A binder for this site on phosphoribosylpyrophosphate synthetase from Flavobacteriales faces a mixed surface. Nonpolar side chains and exposed backbone lie among loops rich in acidic residues, so covering the greasy parts also risks stripping water from polar groups, which then need new partners.

Target sequence: MNTEEPINEPINYDTVTEAMEDLRKKGYDAQFTYEEEAGCLICKSPIMQLSPEHFRIDHVYRFEGITDPGDSMILYAVSSTDNKTKGTVLNAYGVDSDPRVSKLMAQLKPRH

The starting design is a helical minibinder of 63 residues: SLEKILRIARIFSKRFEKFVKKKIKEGGGISEEEIIKALSNFQNFDDNTFIIILKILKRRLKQ

Predicted complex (target, then binder):
Amino acid sequence: MNTEEPINEPINYDTVTEAMEDLRKKGYDAQFTYEEEAGCLICKSPIMQLSPEHFRIDHVYRFEGITDPGDSMILYAVSSTDNKTKGTVLNAYGVDSDPRVSKLMAQLKPRH
Amino acid sequence: SLEKILRIARIFSKRFEKFVKKKIKEGGGISEEEIIKALSNFQNFDDNTFIIILKILKRRLKQ
Repeated sequence: MNTEEPINEPINYDTVTEAMEDLRKKGYDAQFTYEEEAGCLICKSPIMQLSPEHFRIDHVYRFEGITDPGDSMILYAVSSTDNKTKGTVLNAYGVDSDPRVSKLMAQLKPRH
Repeated sequence: SLEKILRIARIFSKRFEKFVKKKIKEGGGISEEEIIKALSNFQNFDDNTFIIILKILKRRLKQ
């Protein structure tokens, strides 16, 4: 039986849903949505807030359209500093981007 | 326009891309309701993913 720790293998996904499925298998099963009333990113199952001080960005995946950069999406894999919660944040690029999501994600630091 | 929707489908989901390609071959348009039903049938999306992709697709549908 092969037991190997991946060291720094970037994984390229063709589509957003492929990335999300693989991330769920790796424990990233919370999904955070910007909630306008709360002014923050919230997961609904279980109910929790993505607090920038207590979460780090583990991975960033960019999905770019071939002929129109406005068709691009970005997917963040995040985890809490206490290692109890792992999840994802999806946002668009360009005209469909939610700048409130981008601003919140900019407050998070890379995991190290 | 279906061609604009196809561009998004290519980076979002292979199953959705196949669905959109089929609609293009059939020569008809696609309604918002058909998009919602197709996406719901392909995966158990959470509310977050569904809201984001629908927002993008609705914008492209009007174009």

All structures and effects on binding here are computed, from a structure prediction model's assessment of the interface, and none is measured. Each variant is made from the best design so far, called the reference, and compared with it.

## Variant 1: F12R

With F12R, the modelled interaction gets much weaker. In the reference, F12 in the binder's first helix rests against target V16, T17 and M73, while its backbone hydrogen-bonds to the backbones of V16 and T17. The variant has no reliably predicted bound position, so its contacts cannot be read. A likely explanation is that arginine brings a charge into a largely nonpolar spot, where it is costly to bury.

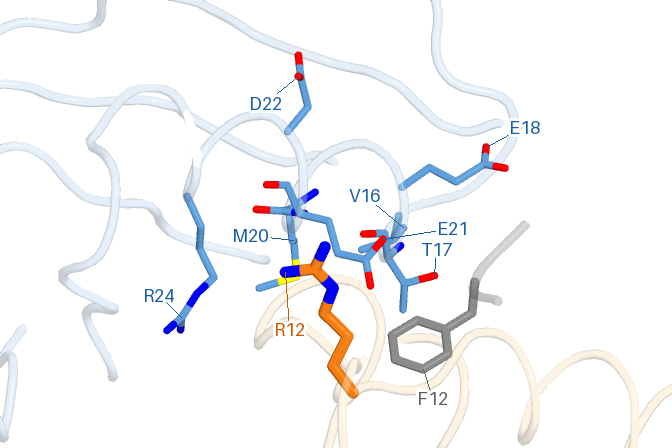
F12R laid onto the reference pose near target V16, T17 and M20, with the old side chain gray, the new one orange and target residues blue. Only one of the repeated predictions is pictured each time, with dashes for its possible hydrogen bonds; the text counts only contacts that most of the models share.

## Variant 2: S13A

S13A is expected to hurt binding badly. Binder S13 occupies the loop between the first two helices and touches target T17; with alanine there, the model cannot settle on a placement for the binder. Only a hydroxyl has been removed, and the contact alone hardly explains so large an effect. Serine often stabilizes turns, so it may help shape the neighboring backbone that meets the target.

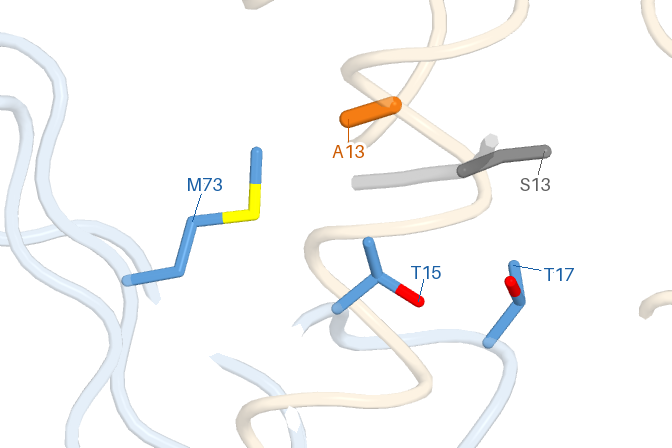
S13A laid onto the reference pose, with target T15, T17 and M73.

## Variant 3: I8N

The change I8N greatly weakens the modelled interaction. Binder I8, in the first helix, lies against target D71. Asparagine might look like a suitable partner for an aspartate, yet no dependable complex emerges. A charged neighbor does not always call for a polar residue: isoleucine may supply useful nonpolar bulk, and asparagine is also a poorer helix former.

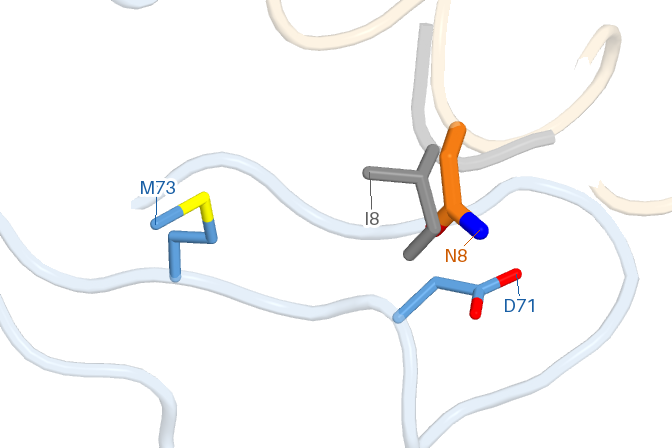
I8N beside target D71 and M73.

## Variant 4: I11E

Predicted binding falls sharply with I11E. Binder I11 hydrogen-bonds through its backbone to that of target V16, and its side chain nestles against target F63, S72 and M73. The glutamate variant cannot be placed with confidence. A carboxylate is probably a poor match both for the nonpolar patch and for the acidic surface around it.

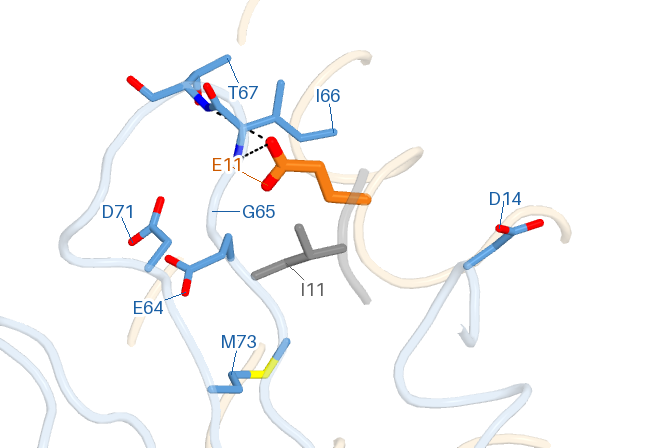
I11E among target D14, E64, T67, D71 and M73.

## Variant 5: I53S

I53S makes the modelled interaction far weaker. Binder I53, in the fourth helix, only grazes target M73, yet serine leaves the binding geometry uncertain. So light a contact does not account for the result. Isoleucine may instead support the binder's own core, holding the helices in the arrangement that faces the target.

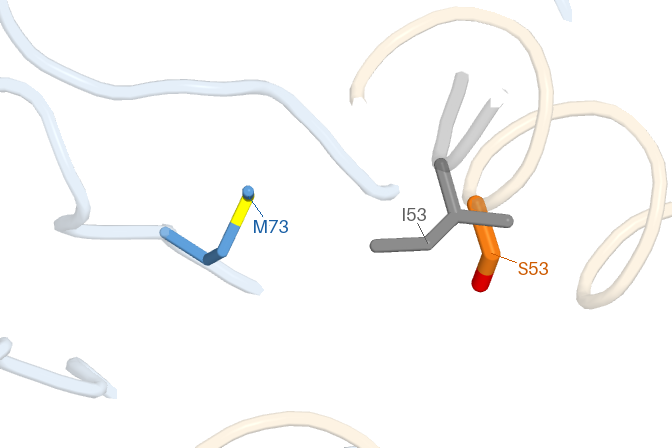
I53S next to target M73.

## Variant 6: F45L

F45L is expected to help binding greatly, and this variant replaces the starting design as the reference. Binder F45, in the loop before the fourth helix, presses against target T17, whereas L45 only brushes it. No new contact explains the gain. Perhaps the smaller, still hydrophobic leucine relieves crowding and lets the loop settle; more contact at one position need not mean a better interface.

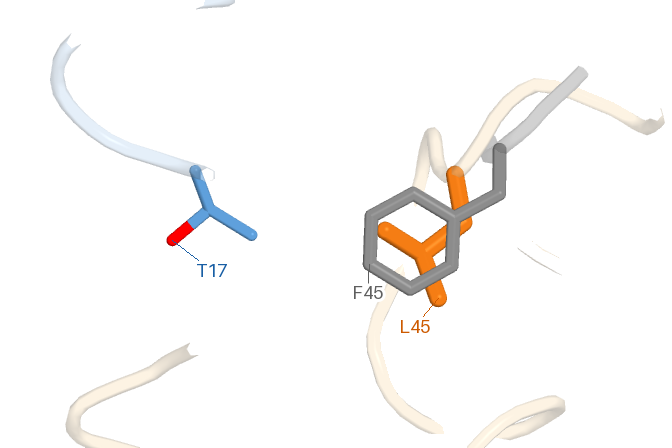
F45L beside target T17.

## Variant 7: F12V

The modelled interaction becomes much weaker with F12V. Binder V12 keeps backbone hydrogen bonding with target T17, but loses the backbone bond to V16 and the ring's packing against V16, T17 and M73. Binder I56 picks up contact with target M73, which does not make up the difference. Hydrophobicity alone seems insufficient here, since valine is too short to cover what phenylalanine covers.

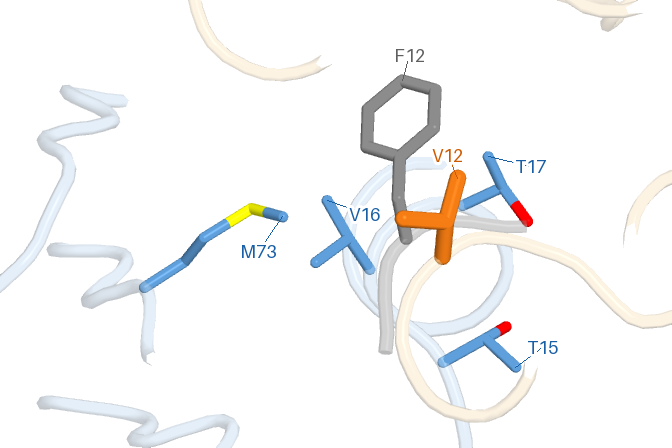
F12V with target T15, V16, T17 and M73.

## Variant 8: F12K

F12K brings a large drop in predicted binding. The binder gives up the ring that covers target V16, T17 and M73, and the model finds no convincing bound arrangement. Lysine has a long hydrocarbon stem, but it is flexible and ends in a charge. As with arginine, reach apparently cannot substitute for a broad nonpolar face.

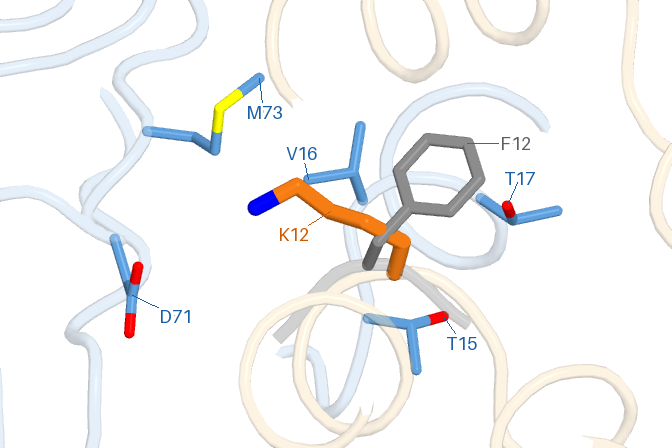
F12K near target V16, T17, D71 and M73.

## Variant 9: D46E

D46E is expected to hurt considerably. Binder D46, just before the fourth helix, touches target Q31, and glutamate does too. Elsewhere, binder T49 gains a hydrogen bond to target Q31 and binder I52 meets target T33, while binder I56 loses target D96.

These shifts do not clearly explain the size of the loss. Aspartate often caps the start of a helix, a job the longer glutamate does less well, so the change may disturb how this helix sits.

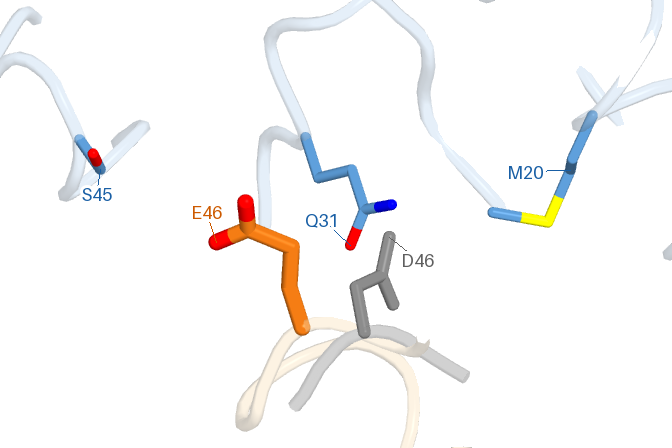
D46E with target M20, Q31 and S45.

## Variant 10: F12S

With F12S, predicted binding is far weaker. Serine offers little to replace the binder ring's contact with target V16, T17 and M73, and no trustworthy pose results. Although serine has the same backbone groups available for hydrogen bonding, they may need side-chain packing to hold them in position.

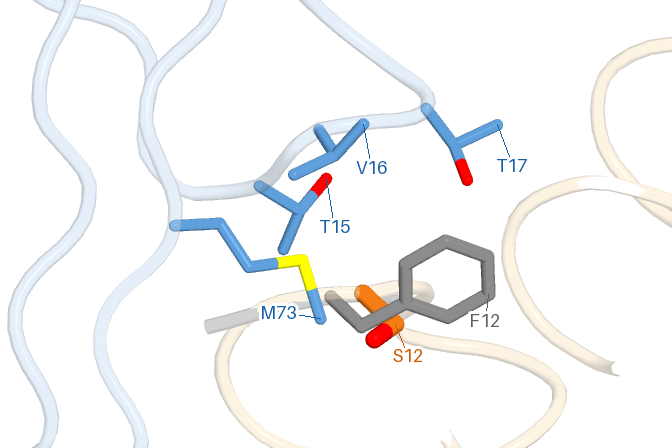
F12S facing target T15, V16, T17 and M73.

## Variant 11: N48K

N48K weakens the modelled interaction by a wide margin. Binder N48, early in the fourth helix, rests on target T33. Lysine keeps that contact and adds a salt bridge to target E35, but binder T49 loses target M20 and binder I52 loses target L90. The new charge pair may draw the helix away from its nonpolar footing, a poor trade given that exposed salt bridges are often worth little in water.

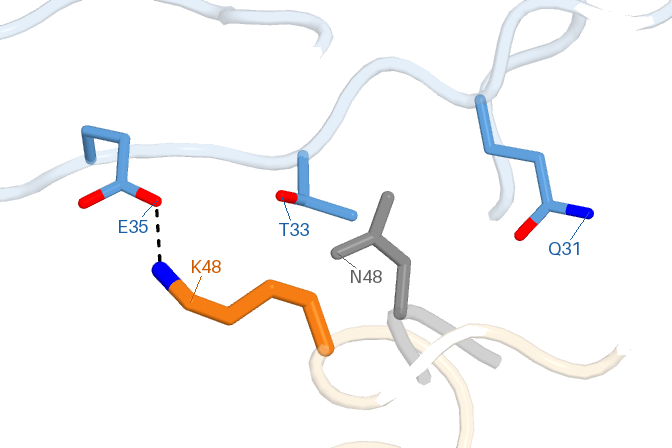
N48K near target Q31, T33 and E35.

## Variant 12: F12H

F12H is expected to do substantial harm to binding. Histidine keeps an aromatic ring where binder F12 meets target V16, T17 and M73, but the complex is no longer predicted with confidence. Its ring is smaller and more polar than phenylalanine's. Taken with the other changes here, this suggests that the position needs size and nonpolar character together.

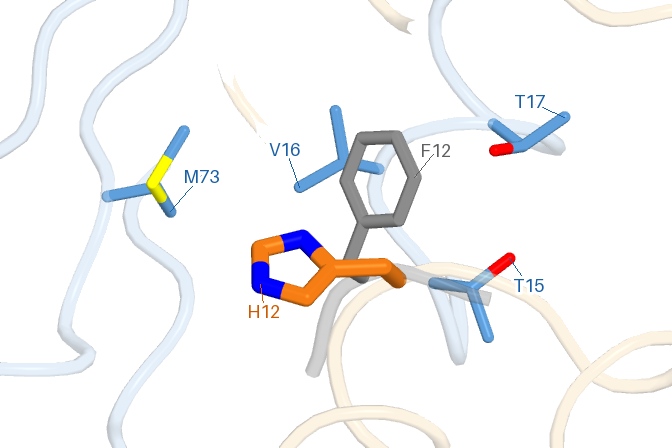
F12H alongside target T15, V16, T17 and M73.

## Variant 13: I56L

The modelled interaction gets stronger with I56L, which joins F45L in the reference. Binder I56, in the fourth helix, contacts only target D96 before the change; leucine also reaches target M73 and A92. Branching one carbon farther from the backbone appears to put the same bulk closer to this nonpolar patch.

Other contacts adjust too. Binder I11 trades target S72 for D71, binder N44 meets target R24, and binder N48 leaves target T33 to hydrogen-bond with the backbone of target L90.

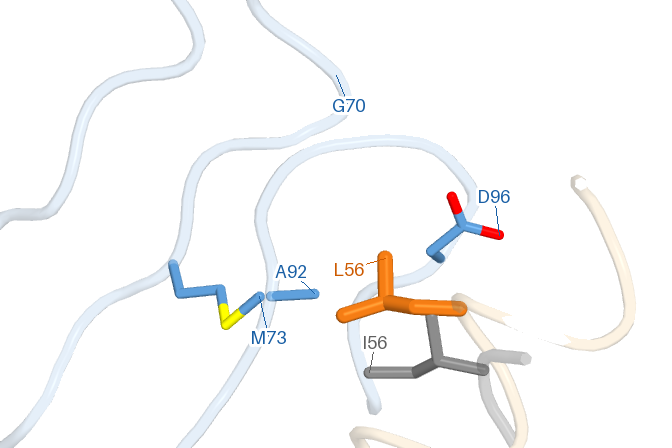
I56L among target G70, M73, A92 and D96.

## Variant 14: F12V

Made in the updated reference, F12V weakens predicted binding. Valine again loses the packing against target V16 and T17 and the backbone bond to V16. Binder N48 returns from target L90 to T33, while binder K14 and I52 stop packing against target E18 and N91, respectively. The penalty is milder than before, so the surrounding sequence seems to affect the cost of a short side chain without removing it.

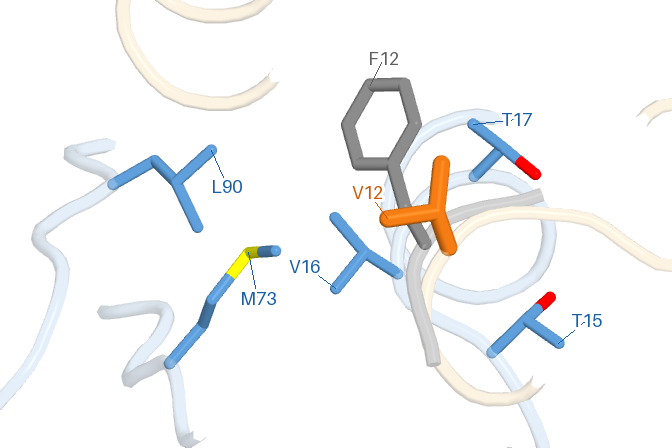
F12V with target V16, T17, M73 and L90.

## Variant 15: R59Y

R59Y is expected to hurt. Binder R59, late in the fourth helix, forms a salt bridge with target D96, whereas tyrosine finds no lasting partner on the target. The first helix is affected as well: binder R7 loses its packing against target T67 and its salt bridge to D71, and binder I11 slips from target D71 to S72. The positive charge probably helps seat the binder against the acidic loops.

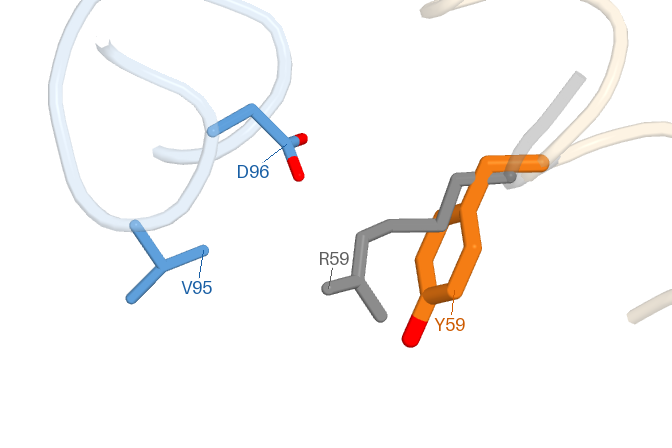
R59Y beside target V95 and D96.

## Variant 16: I8E

I8E leaves the modelled interaction much weaker. Where binder I8 leans on target D71, glutamate would set one negative charge beside another, and the binder's placement becomes unreliable. Repulsion may contribute, but neutral asparagine also fares badly here, so loss of nonpolar bulk is the more economical explanation for both.

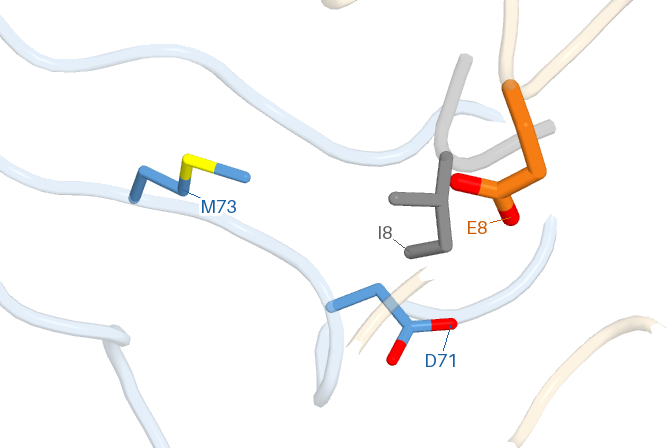
I8E next to target D71 and M73.

## Variant 17: R7K

Predicted binding weakens with R7K. Binder R7 lies along target T67 and forms salt bridges with target D68 and D71; lysine only hydrogen-bonds to T67. Binder I11, N48 and I52 also lose their respective contacts with target D71, L90 and N91, though N48 regains target T33. Since the charge is unchanged, arginine's longer reach and broad guanidinium group are probably what let it span the acidic side chains.

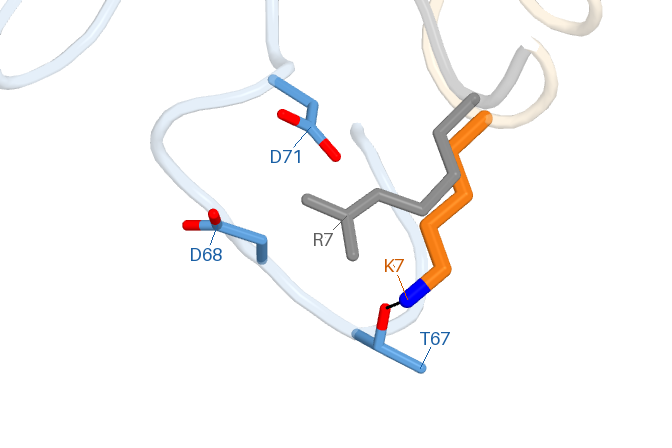
R7K near target T67, D68 and D71.

## Variant 18: N48Q

N48Q is expected to help, and it is carried into the reference. Binder N48 hydrogen-bonds to the backbone of target L90, while glutamine gives up that bond and rests against target L41. Its extra methylene may allow a better fit on the target's strands. Lysine is also longer than asparagine, but in an earlier reference it pairs with target E35 and fares badly, which suggests that added length suits this position when it comes without charge.

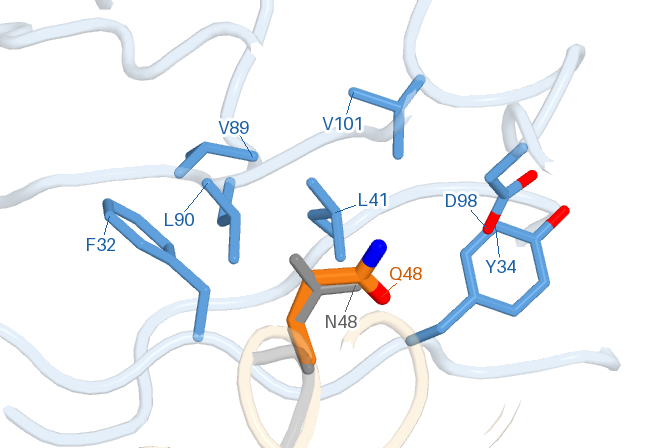
N48Q among target F32, Y34, L41 and L90.

## The resulting design

The best design overall combines F45L, I56L and N48Q. Its interface is confidently predicted, and its modelled interaction is far stronger than that of the start.

Final sequence: SLEKILRIARIFSKRFEKFVKKKIKEGGGISEEEIIKALSNFQNLDDQTFIIILKLLKRRLKQ

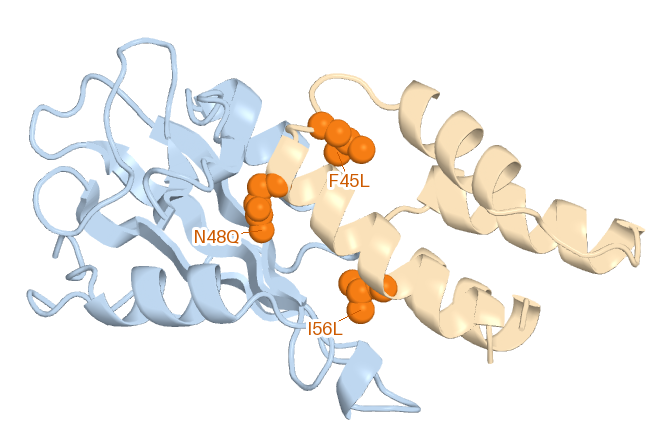
The whole final complex, with the target pale blue, the binder pale orange and the side chains changed by F45L, I56L and N48Q as orange spheres.

## What this target wants from a binder

The predictions favor a nonpolar center supported by backbone hydrogen bonds. Binder I11 and F12 pair with the target backbone at V16 and T17, and their side chains also cover target F63 and M73. Phenylalanine is preferred at position 12 over every alternative tried, and isoleucine at positions 8, 11 and 53 over the polar replacements tested. On the binder's fourth helix, leucine at 56 fits target M73 and A92, and neutral glutamine at 48 reaches target L41. The binder's loops favor serine at 13, leucine at 45 and aspartate at 46.

Around that center, the predictions favor positive side chains facing the acidic loops: binder R7 for target D68 and D71, and binder R59 for target D96. Binder K14 and R60 also form modelled salt bridges, although no variant tests them. The changes to avoid are those that put charge or polarity into the center, shrink the ring at 12, replace the arginines at 7 or 59, or gain a salt bridge at the expense of nonpolar packing.